Q: A histidine sits on a strand of the target site, with a ring that can both pack and hydrogen-bond. What does a binder need around it? The target is 7,8-dihydroneopterin aldolase from Alphaproteobacteria: MKTEIIIRNLRIHGYHGLKEAEKALGQIFEVDITCDMHTDVPPRDVMEDTVCYGEICDLVVSVSENEVFNLIETLAERIASAIFASFPPIQKVRVEIRKPRAPIRHIVNHVGIAIERDRHG

The starting minibinder has 65 residues: MSAEQKLMWELFELGVSQFQLAKELAKSPDAPEKGKKWAAYYAEKLEKIAKERGFEKDFEEQVLN

This is the structural model for those sequences.
């Protein structure tokens, strides 16, 4: 059975960005994550057979707090790498990062990027 | 406008935008504590910018109201 772990609209504070104001004050980012894993059929109803989405959220916050990136693409890649390293059952990760208050001359709800990685390529 | 003046405007503009977002999050039942903490952070930074660069009226209008 394919199981998808879903985290939507995790809000984090970070100093990522190319602009000096972003590096100086930081900003609030929105993060979506999906992780794919295989689960036995029937499932055993035990925590050992799954991955805690709260721990994934904690890991995302830790990555953002421990390093500052110029590009949110780099932050997304580092998050995906950290998820693979920390949670062996996960086989595929999608990371989307949004700036809800991006400083651009257009009327949008947000701008952002998304990456998708398989564990082995 | 000087490079320093331009940066101060950019800092104020970003800070007000983030303060407004943090205030909306502080009203949410999902993340009120984080929203309050972030709003306080941006209010403090905006107050410092306003005093140093003559934005006191904008600070009162955007942050204290």
């Amino acid at each position: 059975m394919k199981t998808e772990i879903i985290i939507r609209n995790l809000r984090i504070h970070g100093y990522h960005g190319l602009k000096e104001a972003e590096k100086a004050l930081g900003q609030i980012f929105e993060v979506d994550i999906t992780c794919d894993m295989h689960t036995d059929v029937p499932p055993r109803d035990v925590m050992e057979d799954t991955v805690c989405y709260g721990e994934i959220c904690d890991l995302v916050v830790s990555v953002s707090e421990n390093e500052v990136f110029n590009l949110i693409e780099t932050l997304a890649e580092r998050i995906a790498s950290a998820i693979f390293a920390s949670f062996p059952p996960i086989q595929k990760v999608r990371v989307e990062i949004r700036k809800p208050r991006a400083p651009i001359r257009h009327i949008v709800n947000h701008v952002g990027i998304a990456i998708e990685r398989d564990r082995h390529g | 406008m000087s490079a320093e003046q331009k940066l101060m405007w950019e800092l104020f503009e970003l800070g007000v935008s983030q303060f407004q977002l943090a205030k909306e999050l502080a009203k949410s039942p999902d993340a009120p504590e984080k929203g309050k903490k972030w709003a306080a952070y941006y209010a403090e930074k905006l107050e410092k910018i306003a005093k140093e660069r003559g934005f006191e009226k904008d600070f009162e209008e955007q942050v204290l109201n």

A: That histidine, target H13, meets binder W38, Y41 and Y42 on helix 2, while helix 1 runs past target A21, I28 and R101. Every structure and outcome here is a computed view of the interface, not a laboratory measurement. Each round edits the incumbent, the best binder so far.

Q: How does binding shift, if at all, with L to I at position 11 and K to A at position 27?

A: In helix 1, L11 rests on target A21 and L25, while K27 has no lasting contact. Predicted binding shifts upward, making this the incumbent. I11 adds target A24, though binder L7 leaves target E20. Isoleucine may fit better, but neither edit is tested alone.

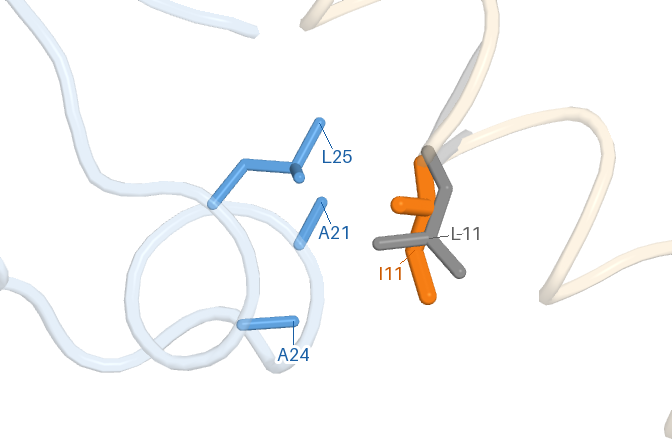
L to I at position 11 beside target A21, A24 and L25, with the old side chain gray, the new orange and the target blue. The close-ups each come from a single predicted structure, whose polar contacts are dashed; the text follows the consensus of the predictions, so the two can differ.

Q: Could Q to D at position 18 with W to I at position 38 boost binding?

A: Q18 touches target Q27 and hydrogen-bonds to the I28 backbone; W38 covers target R11, I12, H13 and I28. No, binding likely falls sharply, and no reliable pose emerges. Both replacements may be too small to reach these strands.

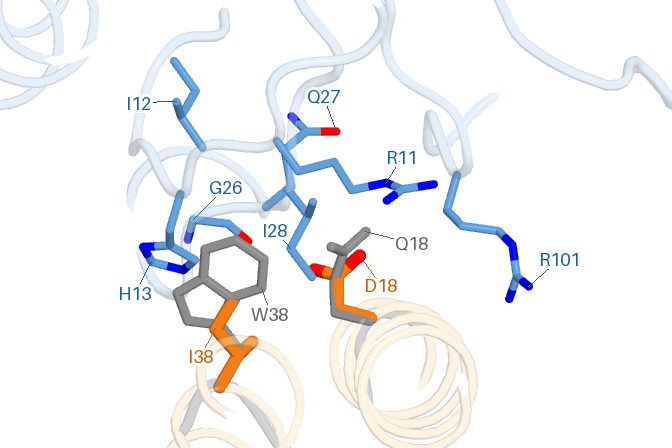
Q to D at position 18 and W to I at position 38, overlaid on the incumbent's pose near target H13, Q27 and I28.

Q: Is binding preserved with L to S at position 14 and Y to R at position 41?

A: L14 lies against target A21, E22 and P103. Y41 leans on target H13 and hydrogen-bonds to Y15 and the L25 backbone. No, predicted binding is greatly reduced, with no dependable placement. Losing either nonpolar surface could be responsible.

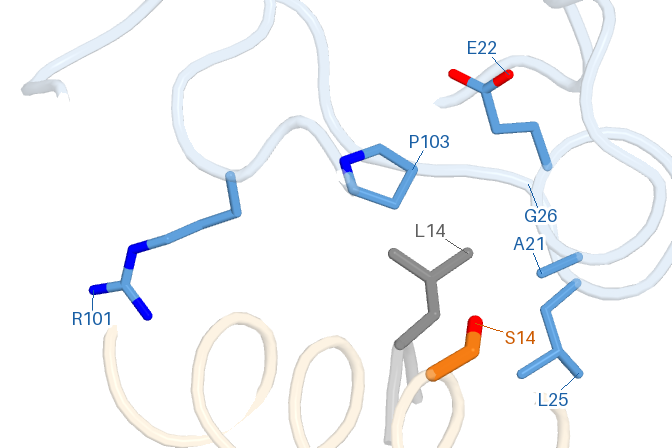
L to S at position 14, overlaid on the incumbent's pose near target A21, E22 and P103.

Q: Does E to K at position 10 with A to L at position 22 reduce affinity?

A: These helix 1 residues only graze target A21 and I28, respectively. Yes, predicted affinity drops steeply, and the pose is uncertain. Such faint contacts don't explain it, though charge reversal or crowding might.

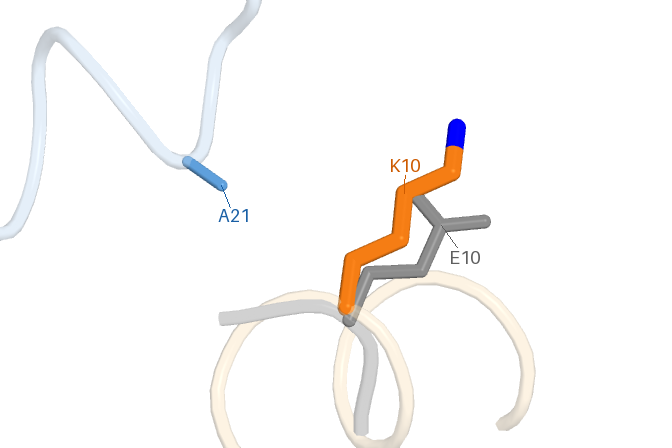
E to K at position 10, overlaid on the incumbent's pose near target A21.

Q: How does binding shift with Y to S at position 41 alone?

A: Y41 joins target H13, Y15 and L25. Modelled binding shifts far downward, leaving no trustworthy pose. Serine has a hydroxyl but presumably cannot replace the ring's reach and surface.

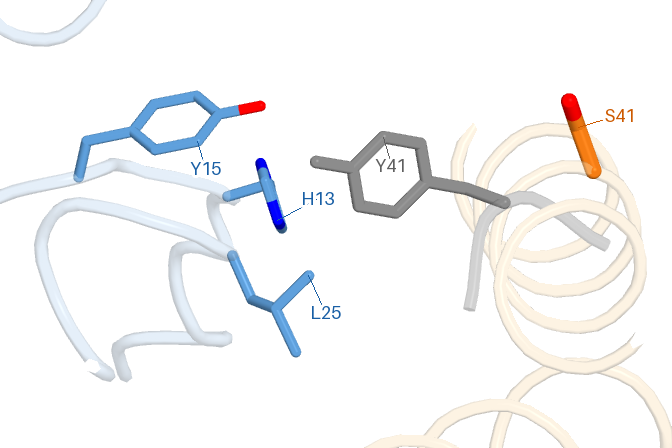
Y to S at position 41, overlaid on the incumbent's pose near target H13, Y15 and L25.

Q: Could Y to Q at position 41 boost binding?

A: The tyrosine ring lies on target H13. No, binding likely weakens greatly, and the binder cannot be placed with confidence. A longer polar side chain apparently cannot substitute either.

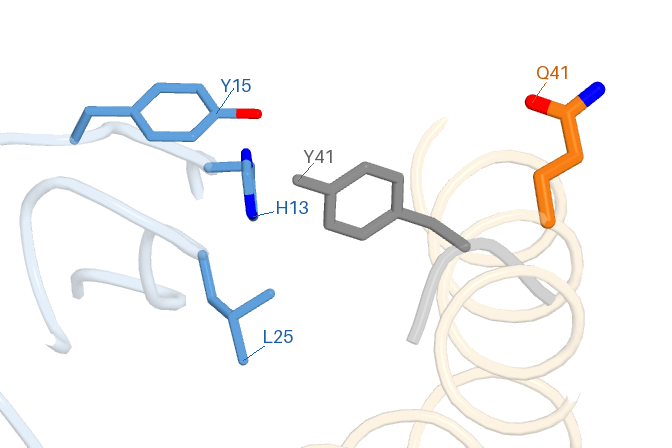
Y to Q at position 41, overlaid on the incumbent's pose near target H13, Y15 and L25.

Q: Is binding preserved with Y to L at position 42?

A: Y42 presses against target H13 and L25, hydrogen-bonding to H13 and the backbone of L25, G26 and Q27. No, expected binding is much reduced, without a credible pose. Leucine lacks both ring and hydroxyl, suggesting that hydrophobicity alone is insufficient.

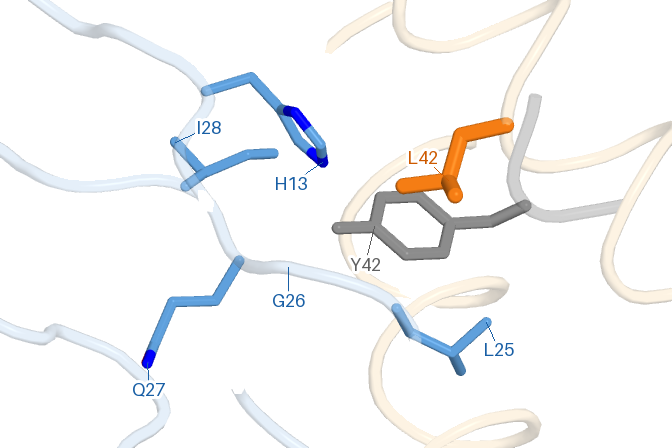
Y to L at position 42, overlaid on the incumbent's pose near target H13, L25, G26 and Q27.

Q: Does Y to F at position 41 reduce affinity?

A: Besides touching target H13, Y41 bonds to Y15 and the L25 backbone. Yes, predicted affinity falls, though less than with serine or glutamine. F41 loses the hydrogen bonds but keeps the H13 contact, so the ring probably does much of the work.

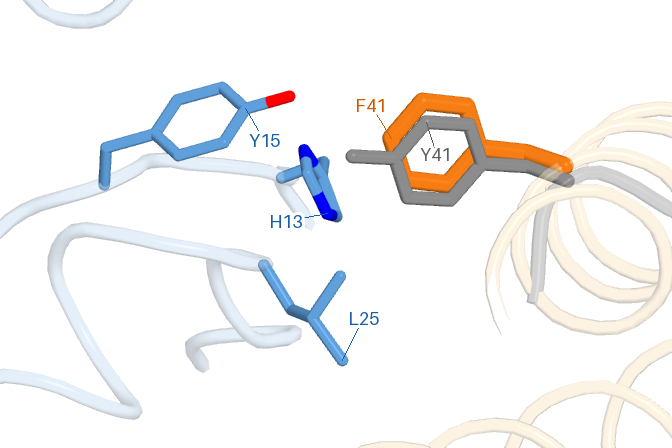
Y to F at position 41 beside target H13, Y15 and L25.

Q: How does binding shift when M to Q at position 8 accompanies Y to F at position 41?

A: M8, in helix 1, has no regular partner; Y41 has target H13, Y15 and L25. Computed binding hardly shifts, and the incumbent stays. F41 again keeps only H13, while binder S17 and Q20 gain hydrogen bonds to target R101, which may compensate.

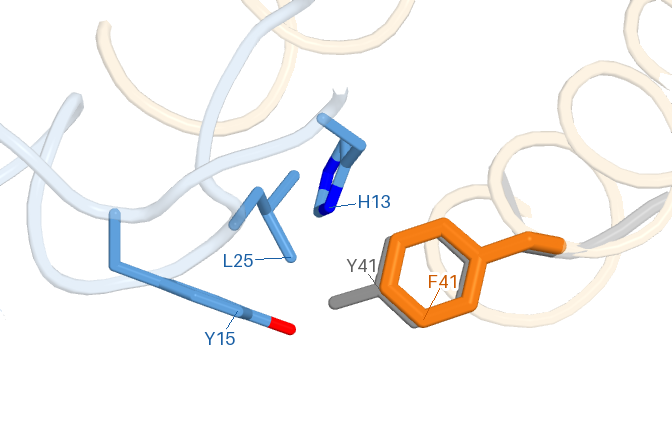
Y to F at position 41, with target H13, Y15 and L25.

Q: Could L to V at position 14 with L to K at position 25 boost binding?

A: Along helix 1, L14 meets target A21, E22 and P103, and binder L25 meets target R11 and I28. No, binding likely drops a long way. The pose moves, V14 just brushes target I28, and K25 finds no stable partner. The leucines may help seat the helix.

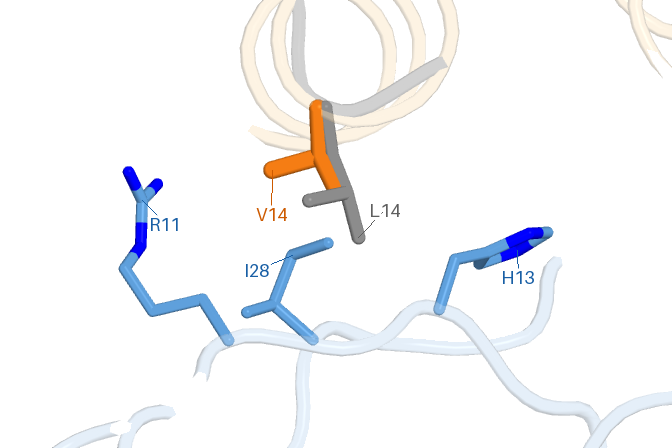
L to V at position 14 near target R11, H13 and I28, with the old binder overlaid on the new pose.

Q: Is binding preserved with R to Y at position 53?

A: R53, in helix 2, makes no consistent target contact. Predicted binding is preserved and improved, giving a new incumbent. Y53 makes none either. Binder S17 gains a hydrogen bond to target R101, so any effect seems indirect.

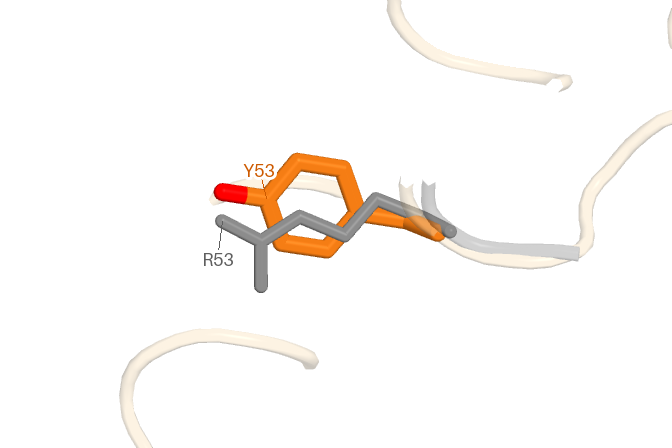
R to Y at position 53, with no target residue close enough to draw.

Q: Does I to V at position 11 with A to M at position 22 reduce affinity?

A: I11 sits against target A21, A24 and L25; A22 skims target I28. Yes, modelled affinity falls heavily. V11 keeps those partners and M22 presses on I28, but binder W38 loses target R11 and I12, and Y41 loses its packing on H13. Bulk at position 22 may pry helix 2 away, consistent with the earlier leucine, though neither is isolated.

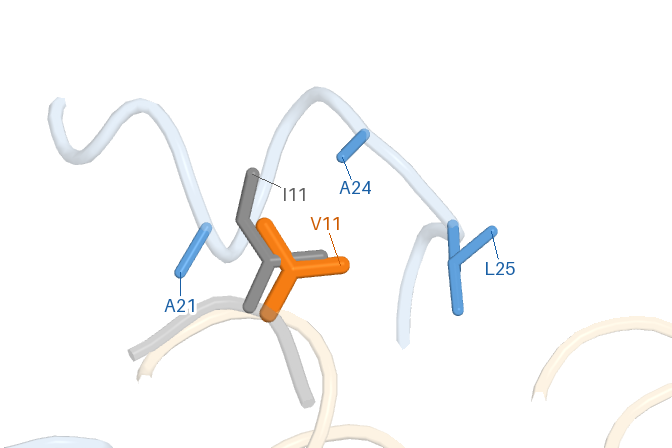
I to V at position 11 beside target A21, A24 and L25.

Q: How does binding shift with A to K at position 3?

A: A3, early in helix 1, has no settled contact. Predicted binding stays about level, so the incumbent stands. K3 also finds no partner, which probably explains the tolerance.

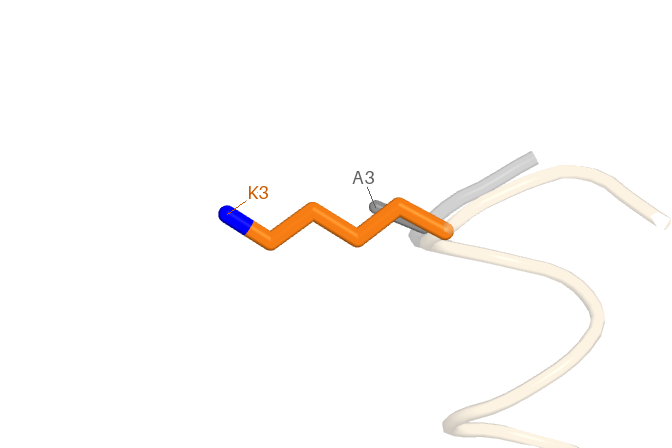
A to K at position 3, with no target residue nearby.

Q: Could L to W at position 21 with Y to T at position 42 boost binding?

A: L21, in helix 1, touches target I28, P100 and R101; Y42 holds target H13 and the backbone from L25 to Q27. No, binding likely suffers badly, with no convincing pose. Losing Y42 could suffice, given the leucine result there, so tryptophan's effect is unknown.

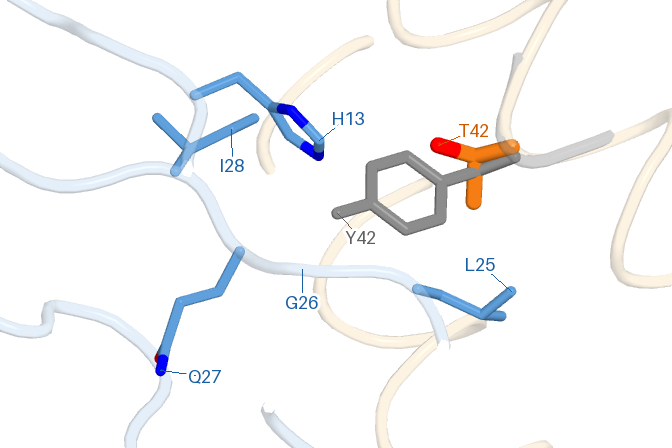
Y to T at position 42, overlaid on the incumbent's pose near target H13, L25, G26 and Q27.

Q: Is binding preserved with S to T at position 2 and A to K at position 43?

A: Neither S2, in a loop, nor A43, in helix 2, steadily engages the target. Yes, predicted binding is essentially preserved, probably because the replacements also stay clear. The incumbent remains.

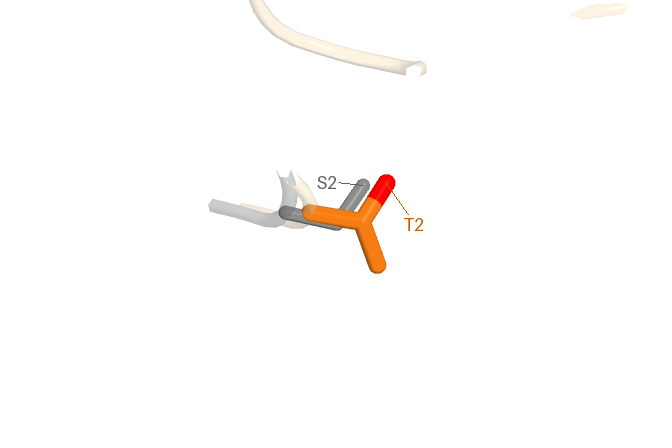
S to T at position 2, with no target residue nearby.

Q: Does Y to F at position 41 reduce affinity now that the binder carries Y53?

A: Y41 still contacts target H13, Y15 and L25. No, expected affinity is about unchanged, and the incumbent keeps tyrosine. F41 retains only H13, and binder Y42 loses its bond to the target Q27 backbone. The hydroxyl at position 41 seems less important than the ring.

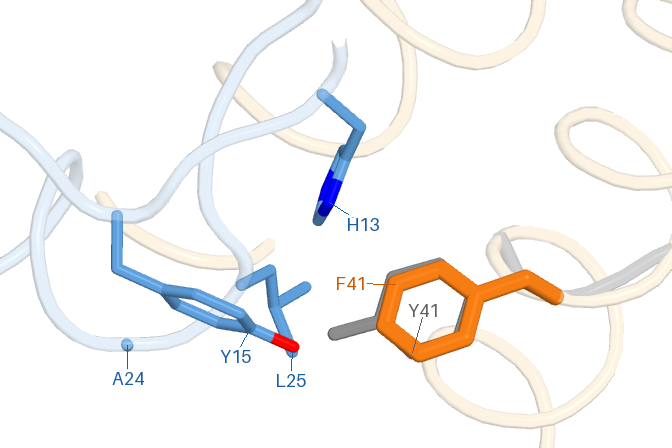
Y to F at position 41 beside target H13, Y15, A24 and L25.

Q: How does binding shift with L to Y at position 21 and P to R at position 32?

A: L21 rests on target I28, P100 and R101; P32, in helix 2, has no persistent contact. Predicted binding shifts upward, and both edits enter the incumbent. Y21 keeps those partners, adds packing against target E30 and hydrogen-bonds to R11 and E30. Binder Q20 gains a bond to target R101, while Y42 loses its bond to target Q27. The hydroxyl plausibly suits this charged edge, but R32, though without steady contact, may contribute.

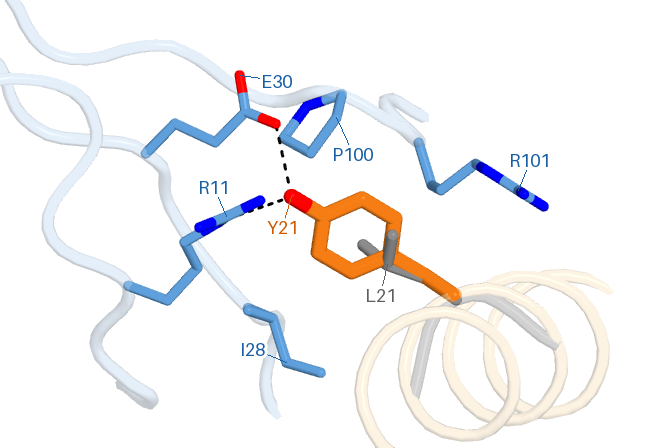
L to Y at position 21 among target R11, I28, E30, P100 and R101.

Q: Could K to R at position 45 boost binding?

A: K45, in helix 2, lies along target L25. No, binding likely stays level, and the incumbent holds. R45 makes the same contact, suggesting that either long side chain serves.

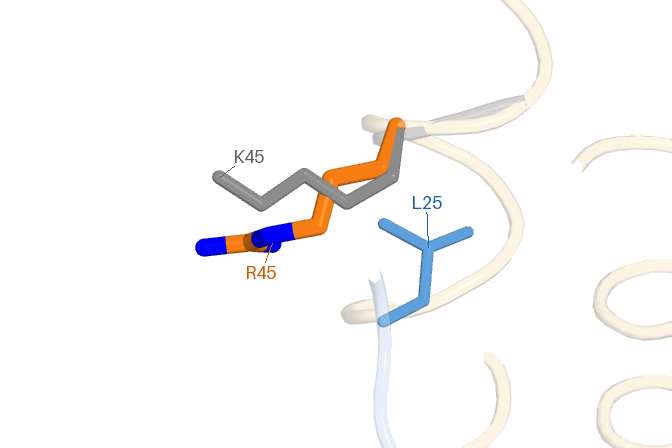
K to R at position 45 beside target L25.

Q: Which design ranks best overall?

A: The one carrying I11, Y21, A27, R32 and Y53, predicted to bind far better than the start, with a confidently modelled interface: MSAEQKLMWEIFELGVSQFQYAKELAASPDAREKGKKWAAYYAEKLEKIAKEYGFEKDFEEQVLN

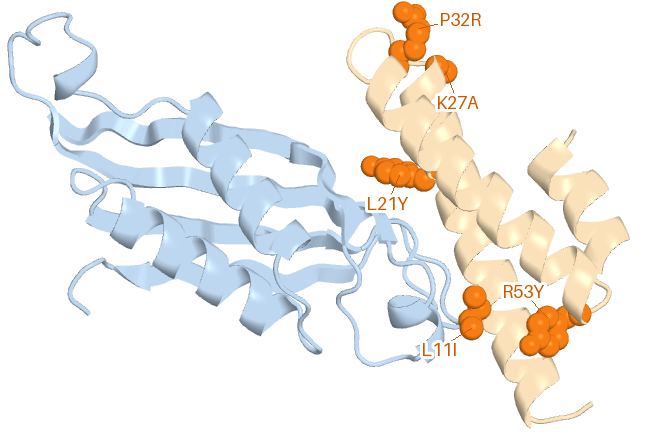
The final complex, with the target pale blue, the binder pale orange and side chains that differ from the start as orange spheres.

Q: What does this target want from a binder?

A: The predictions favor aromatic residues around target H13: tyrosine at binder position 42 to bond with the loop backbone, a ring at 41, preferably tyrosine, and probably W38. On helix 1, where the evidence comes from paired edits, they favor nonpolar I11 and L14 against target A21, Q18 at the target I28 backbone, and Y21 reaching target R11 and E30. Binder L25 also rests on R11, while binder S17 and Q20 hydrogen-bond to target R101 and binder E24 forms a salt bridge with it. The predictions disfavor nonaromatic residues at 41 or 42 and, less certainly, bulk at 22 or smaller side chains at 14, 18 and 38.